The target is a sugar-phosphate nucleotidyl transferase from the TACK group, or possibly one domain of it: MRALILAGGFGKRLAPLTNEVPKPLVPVAGKPILVRQIEWLREQGVTDFVVAVGYLRHKVFEALGDGRKYGVRIFYSVEEEPLGTGGAIKNAAPFLEDDVFLVTNGDVLTNLRVEPLLRALEGADAAIALVPLRSPYGVVEIDGEGRVLAFREKPVLEHYINAGVYAMRREALKDLPDRGNIEETLFPRLAERRRLRAVVYKDAFWRSIDTLKDLEEAEKMLSDGKS

The starting design is an 85-residue minibinder: GVTMKELVEKIKEFLKSKPKSKIQSDDKYLKIYLPTPNDVEDFAKEFSYPKYLVNAEPDRYVVFIRFANEEGRSVMGGKTIEVNQ

Folding the sequences together gives this model.
């Protein structure tokens, strides 16, 4: 089974770190994001990867090579221009040869297990991982007179967000756009057709690395052993 | 569109300026061997079709163009091509 890692973005919100280092190679607790994703999936039996690359792709080639040093095989799907998440998958589509494949956003760090996603494809074209929403702000309860009844700083809420980890059937590839995000194109259409399944991961470690604050929080979480 | 024969001819012309490059095929892929990262950049600028993958071997790069699906048919609808020995 092949996994596609979407790693072609500019990483602008991590500038200046990403002025000379592409986002997939930014280290978190001493290890590049992309390496953490490869190891996370390899531990689950995934040994064959396509990495979608764009910005500073030569540095990715030099750092990861053919994947042999990680016990995997890596091929690179080259994007000359930003295609969006849906466009990136379509660009790699001729090389997603298995009936089922995995896709990850290249800025996600997680320990979630992919087997439930694979099972959820039964009767569906794609299955997406969901995680609880973490509020970035305090959540406050008040009474009808404005008295504060409770103040919860940055709580975990019982709302679920897209985790950026998918299992997909190869036949879904035909409906992908040449350019555009899968979240705005294919996934809404699959949901309308009842062909999109979800798996909720209430207790998984999950972080999206987009800003320096995200990087700092991920470093802290990995140091605490909560990964 | 572009037949696999026409594509191979365009690639061979591209490779004339690339010493130590070569082109081969097997039953599934057309393979273009490029010695340097700059050759990969030049390839990427010249060829937006067909879709391809890059393998970054220790001492060279290999561009893979799939011309057969899982049942041996070209993904571009072209013919099986003749390549170097």
């Amino acid at each position: 089974m092949r996994a596609l890692i979407l790693a072609g973005g500019f990483g602008k919100r991590l500038a200046p770190l990403t002025n000379e280092v592409p986002k997939p190679l930014v280290p978190v607790a001493g290890k590049p994001i992309l390496v953490r994703q490869i190891e996370w999936l390899r531990e689950q039996g995934v040994t064959d990867f396509v990495v979608a690359v764009g910005y500073l792709r030569h540095k990715v080639f030099e750092a990861l090579g053919d994947g042999r040093k990680y016990g995997v095989r890596i091929f690179y799907s080259v994007e000359e221009e930003p295609l969006g998440t849906g466009g990136a998958i379509k660009n790699a589509a001729p090389f997603l040869e298995d009936d089922v494949f995995l896709v990850t956003n290249g800025d996600v760090l997680t320990n979630l297990r992919v087997e439930p996603l694979l099972r959820a494809l039964e009767g569906a074209d794609a299955a997406i991982a969901l995680v609880p929403l973490r509020s970035p702000y305090g959540v406050v309860e008040i009474d009808g007179e404005g008295r504060v009844l409770a103040f919860r700083e940055k709580p975990v809420l019982e709302h679920y967000i897209n985790a950026g980890v998918y299992a997909m059937r190869r036949e879904a590839l035909k409906d992908l756009p040449d350019r555009g995000n899968i979240e705005e194109t294919l996934f809404p259409r699959l949901a309308e057709r009842r062909r999109l399944r979800a798996v909720v991961y209430k207790d998984a470690f999950w972080r999206s690395i987009d800003t320096l604050k995200d990087l700092e929080e991920a470093e802290k979480m990995l140091s605490d052993g909560k990964s | 569109g572009v037949t696999m024969k026409e594509l191979v001819e365009k690639i061979k012309e591209f490779l004339k300026s690339k010493p130590k490059s070569k082109i081969q095929s097997d039953d599934k892929y057309l393979k273009i061997y490029l010695p340097t990262p700059n050759d990969v950049e030049d390839f990427a600028k010249e060829f937006s079709y067909p879709k391809y993958l890059v393998n970054a071997e220790p001492d060279r790069y290999v561009v893979f163009i799939r011309f057969a699906n899982e049942e041996g048919r070209s993904v571009m609808g072209g013919k099986t091509i003749e390549v170097n020995q």

The site centres on a target strand running through Phe75, Tyr76 and Ser77, and the binder's third strand pairs with it, backbone to backbone. On one side, a target helix presents Arg57, His58 and Phe61 to the binder's second helix and nearby strands. On the other, the target's Pro94 and Phe95 offer a nonpolar surface, with Glu97 beside them.

All structures here are computed rather than measured, and each outcome reflects how a prediction model rates the interface.

## Variant 1: position 53

Mutating the binder's leucine 53 to alanine lowers predicted affinity relative to the starting design. Leu53, in the third strand, lies against the target's Val50, Phe75, Ser77 and Phe95. Alanine keeps only the two phenylalanines, and the binder's Ala56 also loses touch with the target's Tyr76. A methyl group is probably too small to cover this mostly hydrophobic patch.

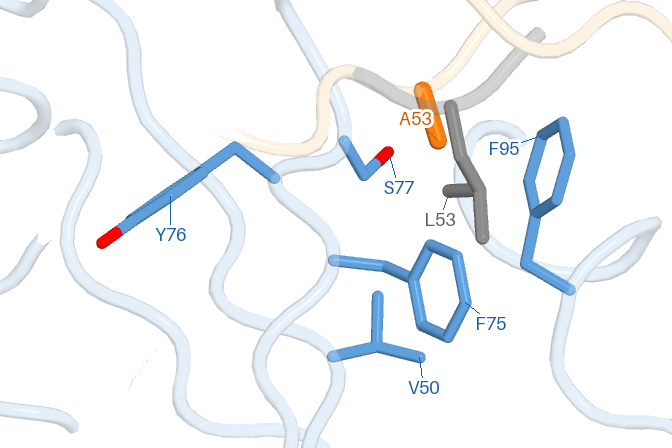
Leucine 53 to alanine, with the old side chain in gray, the new one in orange, and target residues including Val50, Phe75 and Phe95 in blue. Throughout, dashed lines are the polar contacts of just the one model drawn; some don't hold up in repeat predictions, and the text doesn't count them.

## Variant 2: position 53

Leucine 53 to proline ranks far worse, and the model cannot place the binder with confidence. Proline lacks leucine's reach and restricts the backbone, so it may distort the strand just before the binder's Val54 pairs with the target's Tyr76.

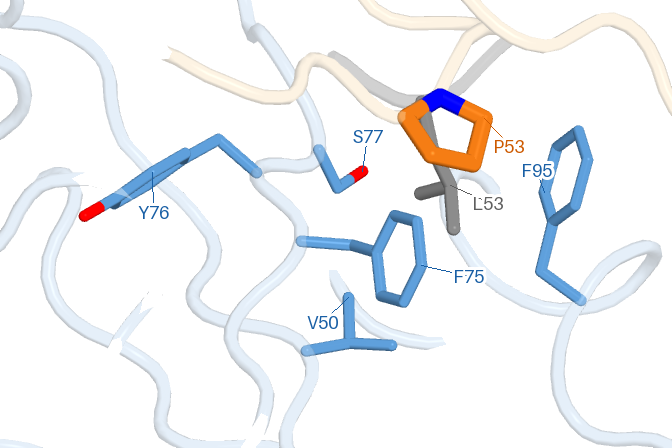
Leucine 53 to proline, overlaid on the earlier design's pose near the target's Val50, Phe75 and Phe95.

## Variant 3: position 51

Changing lysine 51 to asparagine is predicted to be very damaging. From a binder loop, Lys51 rests against the target's Asn91 and Pro94, whereas asparagine reaches only Pro94. Lysine's long, flexible chain may be what spans the two, although one lost contact is a thin explanation for so large a drop.

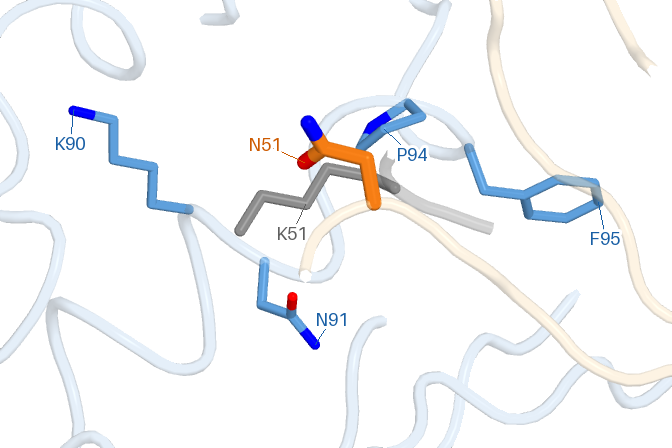
Lysine 51 to asparagine beside the target's Asn91 and Pro94.

## Variant 4: positions 53 and 55

Together, leucine 53 to phenylalanine and asparagine 55 to histidine are expected to hurt badly, and no reliable binding mode emerges. Both original residues sit on the same face of the binder's third strand and touch the target's Phe75. Two rings could crowd that space, but the pair doesn't tell us whether either would be tolerated alone.

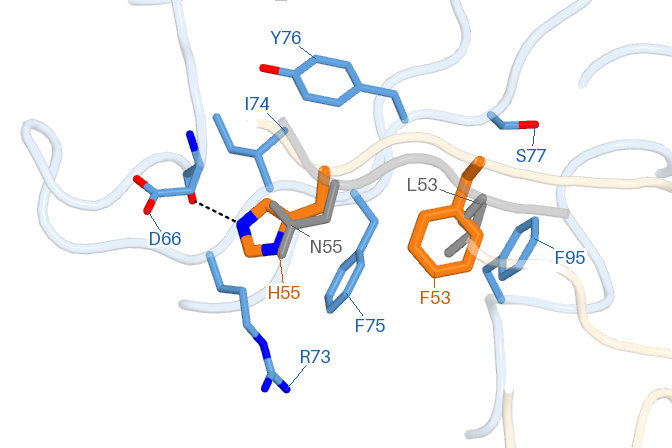
Leucine 53 to phenylalanine and asparagine 55 to histidine, with the target's Phe75, Ser77 and Phe95.

## Variant 5: positions 41 and 56

With glutamate 41 to glutamine and alanine 56 to tryptophan, the design ranks far worse and its placement is uncertain. Glu41, in the binder's second helix, forms a salt bridge with the target's Arg57 and a hydrogen bond with His58. Ala56 tucks against the target's Phe61, Gly65 and Tyr76. Glutamine gives up the charge, and tryptophan brings bulk to what looks like a tight spot, so either could be responsible.

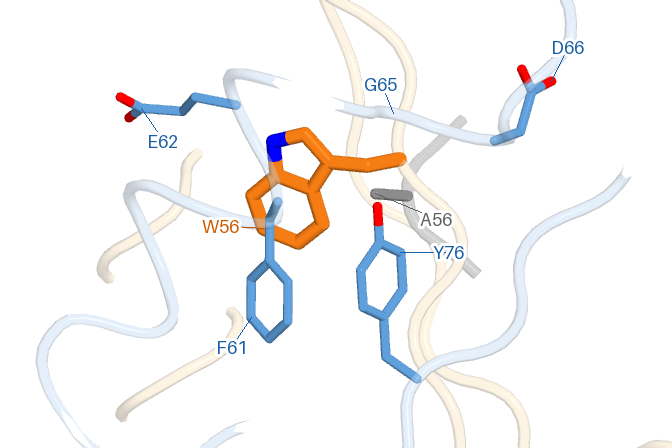
Alanine 56 to tryptophan near the target's Phe61, Gly65 and Tyr76.

## Variant 6: position 54

Predicted affinity falls sharply with valine 54 to threonine, and the model no longer settles on a pose. Val54 bonds to the target's Tyr76 through its backbone, which threonine could also do, so the contacts don't explain this. The two side chains are nearly the same shape, and I suspect that swapping a methyl for a hydroxyl upsets the hydrophobic packing that holds the binder's strand in place.

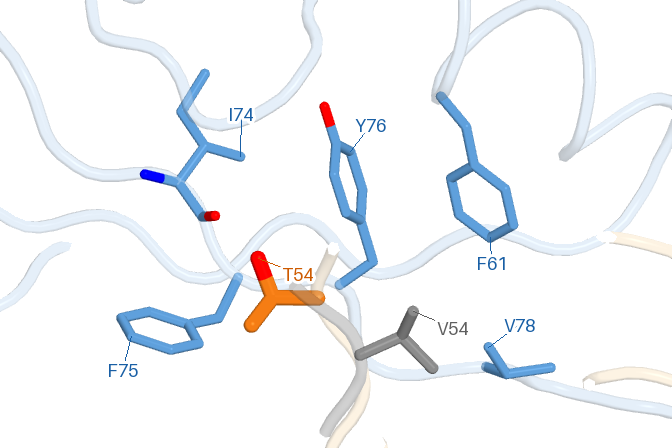
Valine 54 to threonine, superposed on the earlier design's pose beside the target's Phe61, Tyr76 and Val78.

## Variant 7: positions 57 and 64

Glutamate 57 to asparagine, combined with phenylalanine 64 to leucine, is predicted to be very harmful and gives no dependable complex. The binder's Glu57 only grazes the target's Asp66, while Phe64, in the fourth strand, meets the target's Phe75. Losing that aromatic pairing is the more obvious suspect, though neither mutation is tested separately.

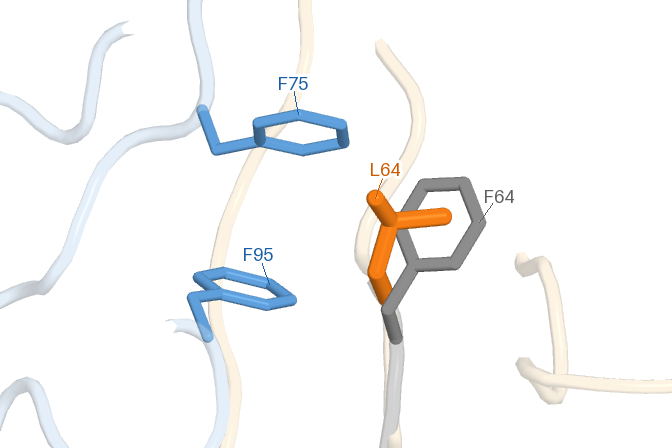
Phenylalanine 64 to leucine next to the target's Phe75 and Phe95.

## Variant 8: positions 54 and 66

The pairing of valine 54 to serine with arginine 66 to histidine ranks far worse, with the docking left unresolved. The binder's Arg66 lies on the target's Phe95 and makes a salt bridge with Glu97, a job that suits the shorter, mostly neutral histidine poorly. Serine also makes position 54 polar, as threonine did, so both mutations may contribute.

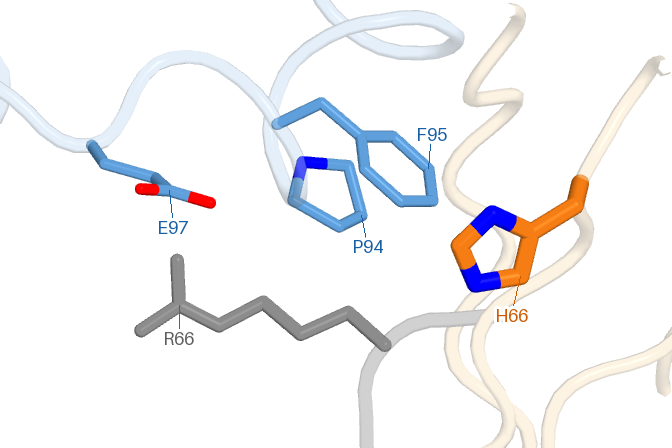
Arginine 66 to histidine, set onto the earlier design's pose by the target's Pro94, Phe95 and Glu97.

## Variant 9: positions 44 and 54

Alanine 44 to histidine plus valine 54 to methionine gives much lower predicted affinity and no trustworthy pose. Ala44, in the binder's second helix, just brushes the target's Arg57, Val78 and Glu80, and there may be no room for a ring. Methionine keeps position 54 nonpolar but lacks valine's compact, strand-favoring branch. The two effects can't be separated.

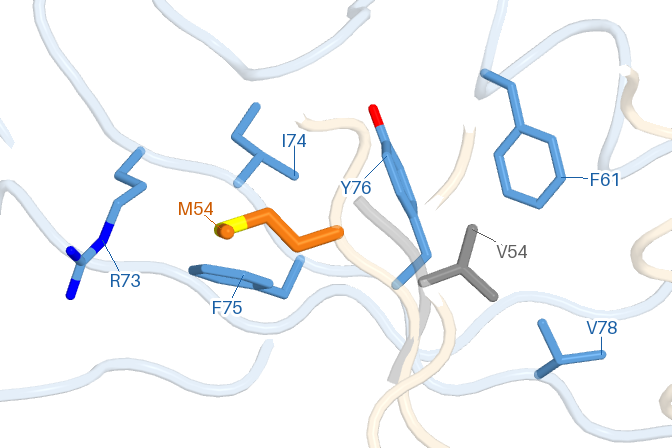
Valine 54 to methionine, overlaid on the earlier design's pose near the target's Phe61, Tyr76 and Val78.

## Variant 10: position 28

Mutating lysine 28 to asparagine is expected to hurt a great deal, and the binder's position becomes uncertain. Lys28 reaches from a binder loop to form a salt bridge with the target's Glu97. Asparagine is shorter and uncharged, which suggests that this charge pairing matters. The starting design is still the current lead.

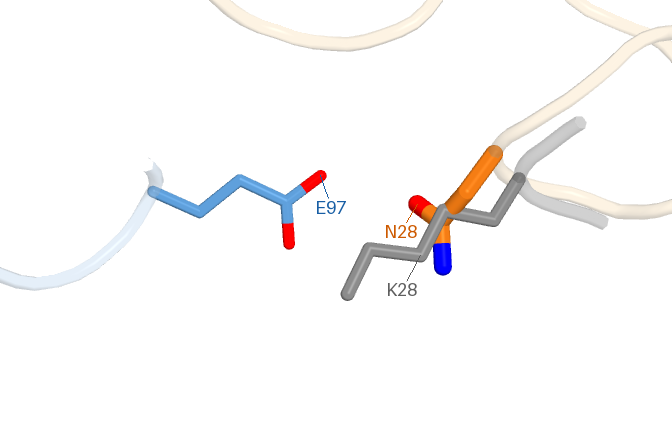
Lysine 28 to asparagine opposite the target's Glu97.

## Variant 11: position 37

Proline 37 to valine ranks far better and becomes the current lead. Pro37, in the binder's second helix, rests on the target's His58, while valine contacts Phe61 instead. A branched hydrophobic side chain suits that aromatic ring, which the binder's Ala56 and Tyr61 already touch in the starting design. The gain plausibly comes from completing this cluster, perhaps helped by a less constrained backbone.

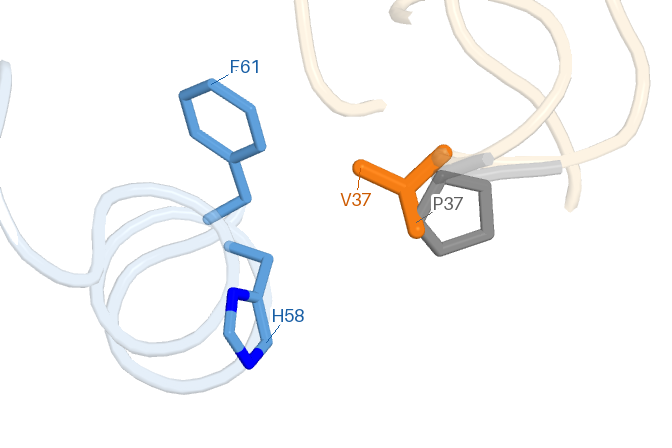
Proline 37 to valine beside the target's His58 and Phe61.

## Variant 12: positions 55 and 66

Added to the Val37 design, asparagine 55 to serine and arginine 66 to lysine are predicted to be advantageous, and both are carried forward. Serine keeps the contact with the target's Phe75. Lysine preserves what arginine does in the Val37 design: it packs against the target's Phe95 and Glu97, forms the salt bridge, and hydrogen bonds to the backbone of Pro94. Unlike arginine, it is not close to the target's Arg170, which may ease some repulsion.

Elsewhere, the binder's Pro58 gains contact with the target's Arg68, and the binder's Tyr29 loses its hydrogen bond to Glu97. The credit belongs to the pair, since neither mutation is tried alone.

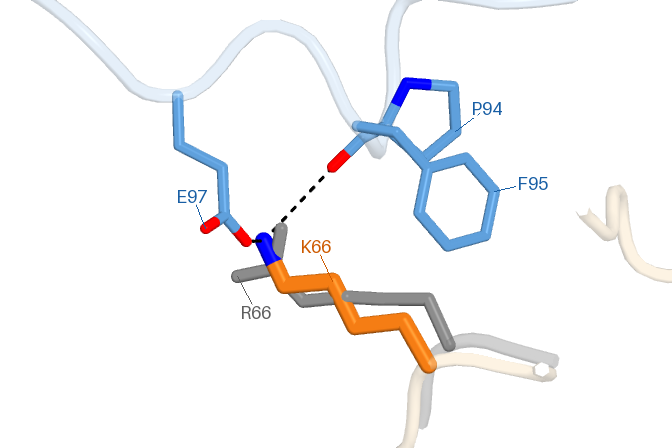
Arginine 66 to lysine with the target's Pro94, Phe95 and Glu97.

## Variant 13: position 29

Tyrosine 29 to phenylalanine ranks worse than the current lead. From the binder's second strand, either ring lies against the target's Phe95, and the tyrosine's hydrogen bond to Glu97 is already absent in the lead. The contacts therefore offer no reason for the drop.

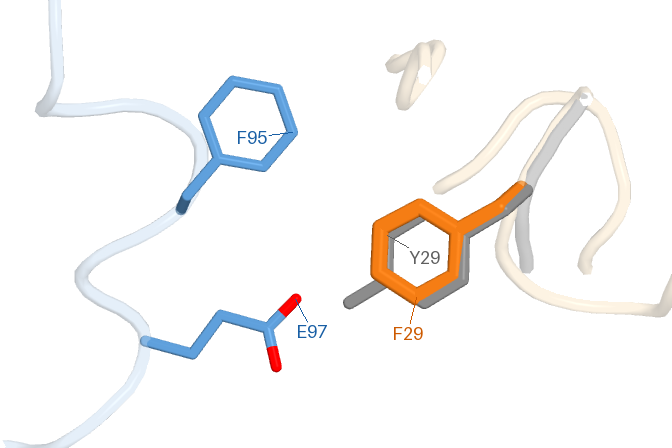
Tyrosine 29 to phenylalanine near the target's Phe95 and Glu97.

## Variant 14: position 56

Predicted affinity is lower with alanine 56 to valine. Valine keeps the target's Phe61 and Gly65 and adds Tyr76, but the backbone hydrogen bond to the target's Asp66 disappears, as does the contact between the binder's Pro58 and the target's Arg68. Extra bulk probably nudges this end of the strand away, a reading consistent with the earlier tryptophan variant.

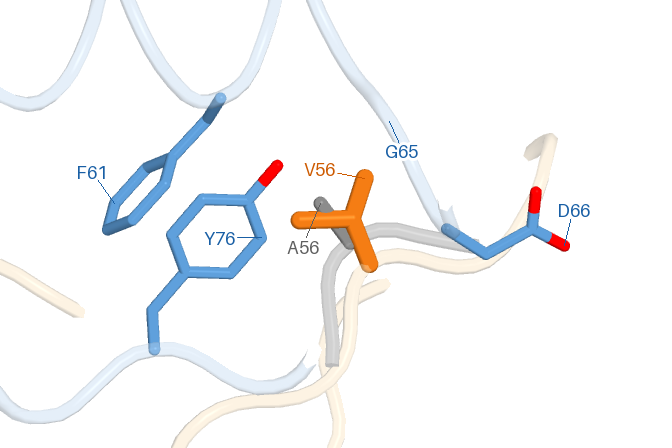
Alanine 56 to valine among the target's Phe61, Gly65, Asp66 and Tyr76.

## Variant 15: position 19

Proline 19 to glutamate is predicted to be harmless, ranking about level with the current lead, and is not kept. Neither residue makes a lasting contact with the target from this binder loop, which likely explains the indifference.

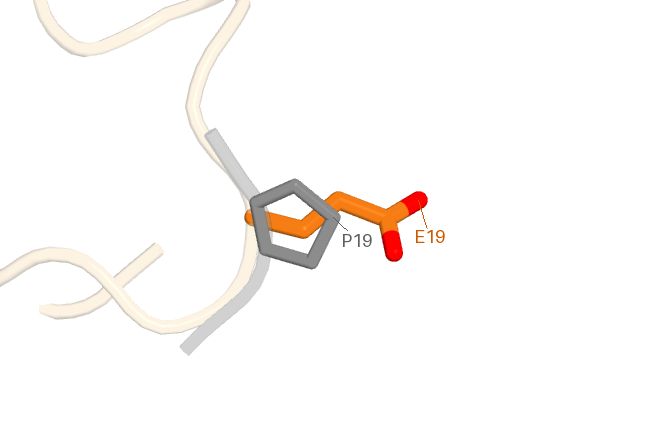
Proline 19 to glutamate, with no target residue near enough to draw.

## The final design

The best design overall is variant 12, carrying proline 37 to valine, asparagine 55 to serine and arginine 66 to lysine. It ranks far better than the start and has a confidently predicted interface, in which Val37 touches both His58 and Phe61 of the target.

Its sequence is: GVTMKELVEKIKEFLKSKPKSKIQSDDKYLKIYLPTVNDVEDFAKEFSYPKYLVSAEPDRYVVFIKFANEEGRSVMGGKTIEVNQ

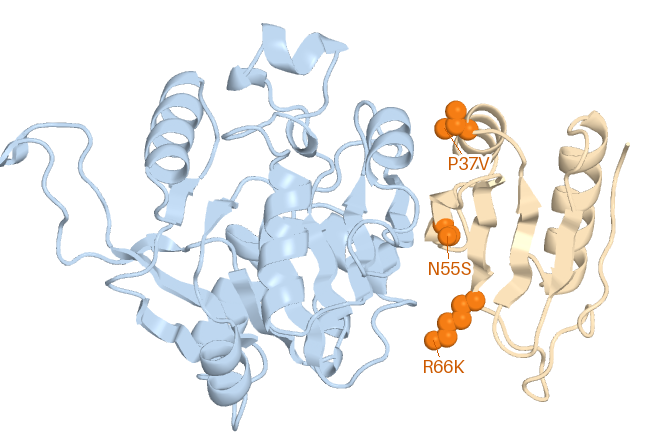
The whole final complex, with the target in pale blue, the binder in pale orange, and side chains that differ from the start as orange spheres.

## What this target wants

The predictions favor a binder strand that pairs with the target's Tyr76 and Asp66 through the backbones of Val54 and Ala56. Between and around these anchors, they favor leucine at binder position 53 to cover the target's Val50, Phe75 and Phe95, and valine at 37 against the target's Phe61. Binder position 28 prefers lysine facing the target's Glu97, position 51 a long lysine across the target's Asn91 and Pro94, and position 29 tyrosine over phenylalanine.

Ser55 and Lys66 in the binder are favored as a pair. Its Glu41, Ala44 and Phe64 are sensible to keep, though they are changed only alongside other mutations. The predictions argue against alanine or proline at binder position 53, a polar side chain at 54, added bulk at 56, and trading the lysine at 28 or 51 for a short, neutral asparagine.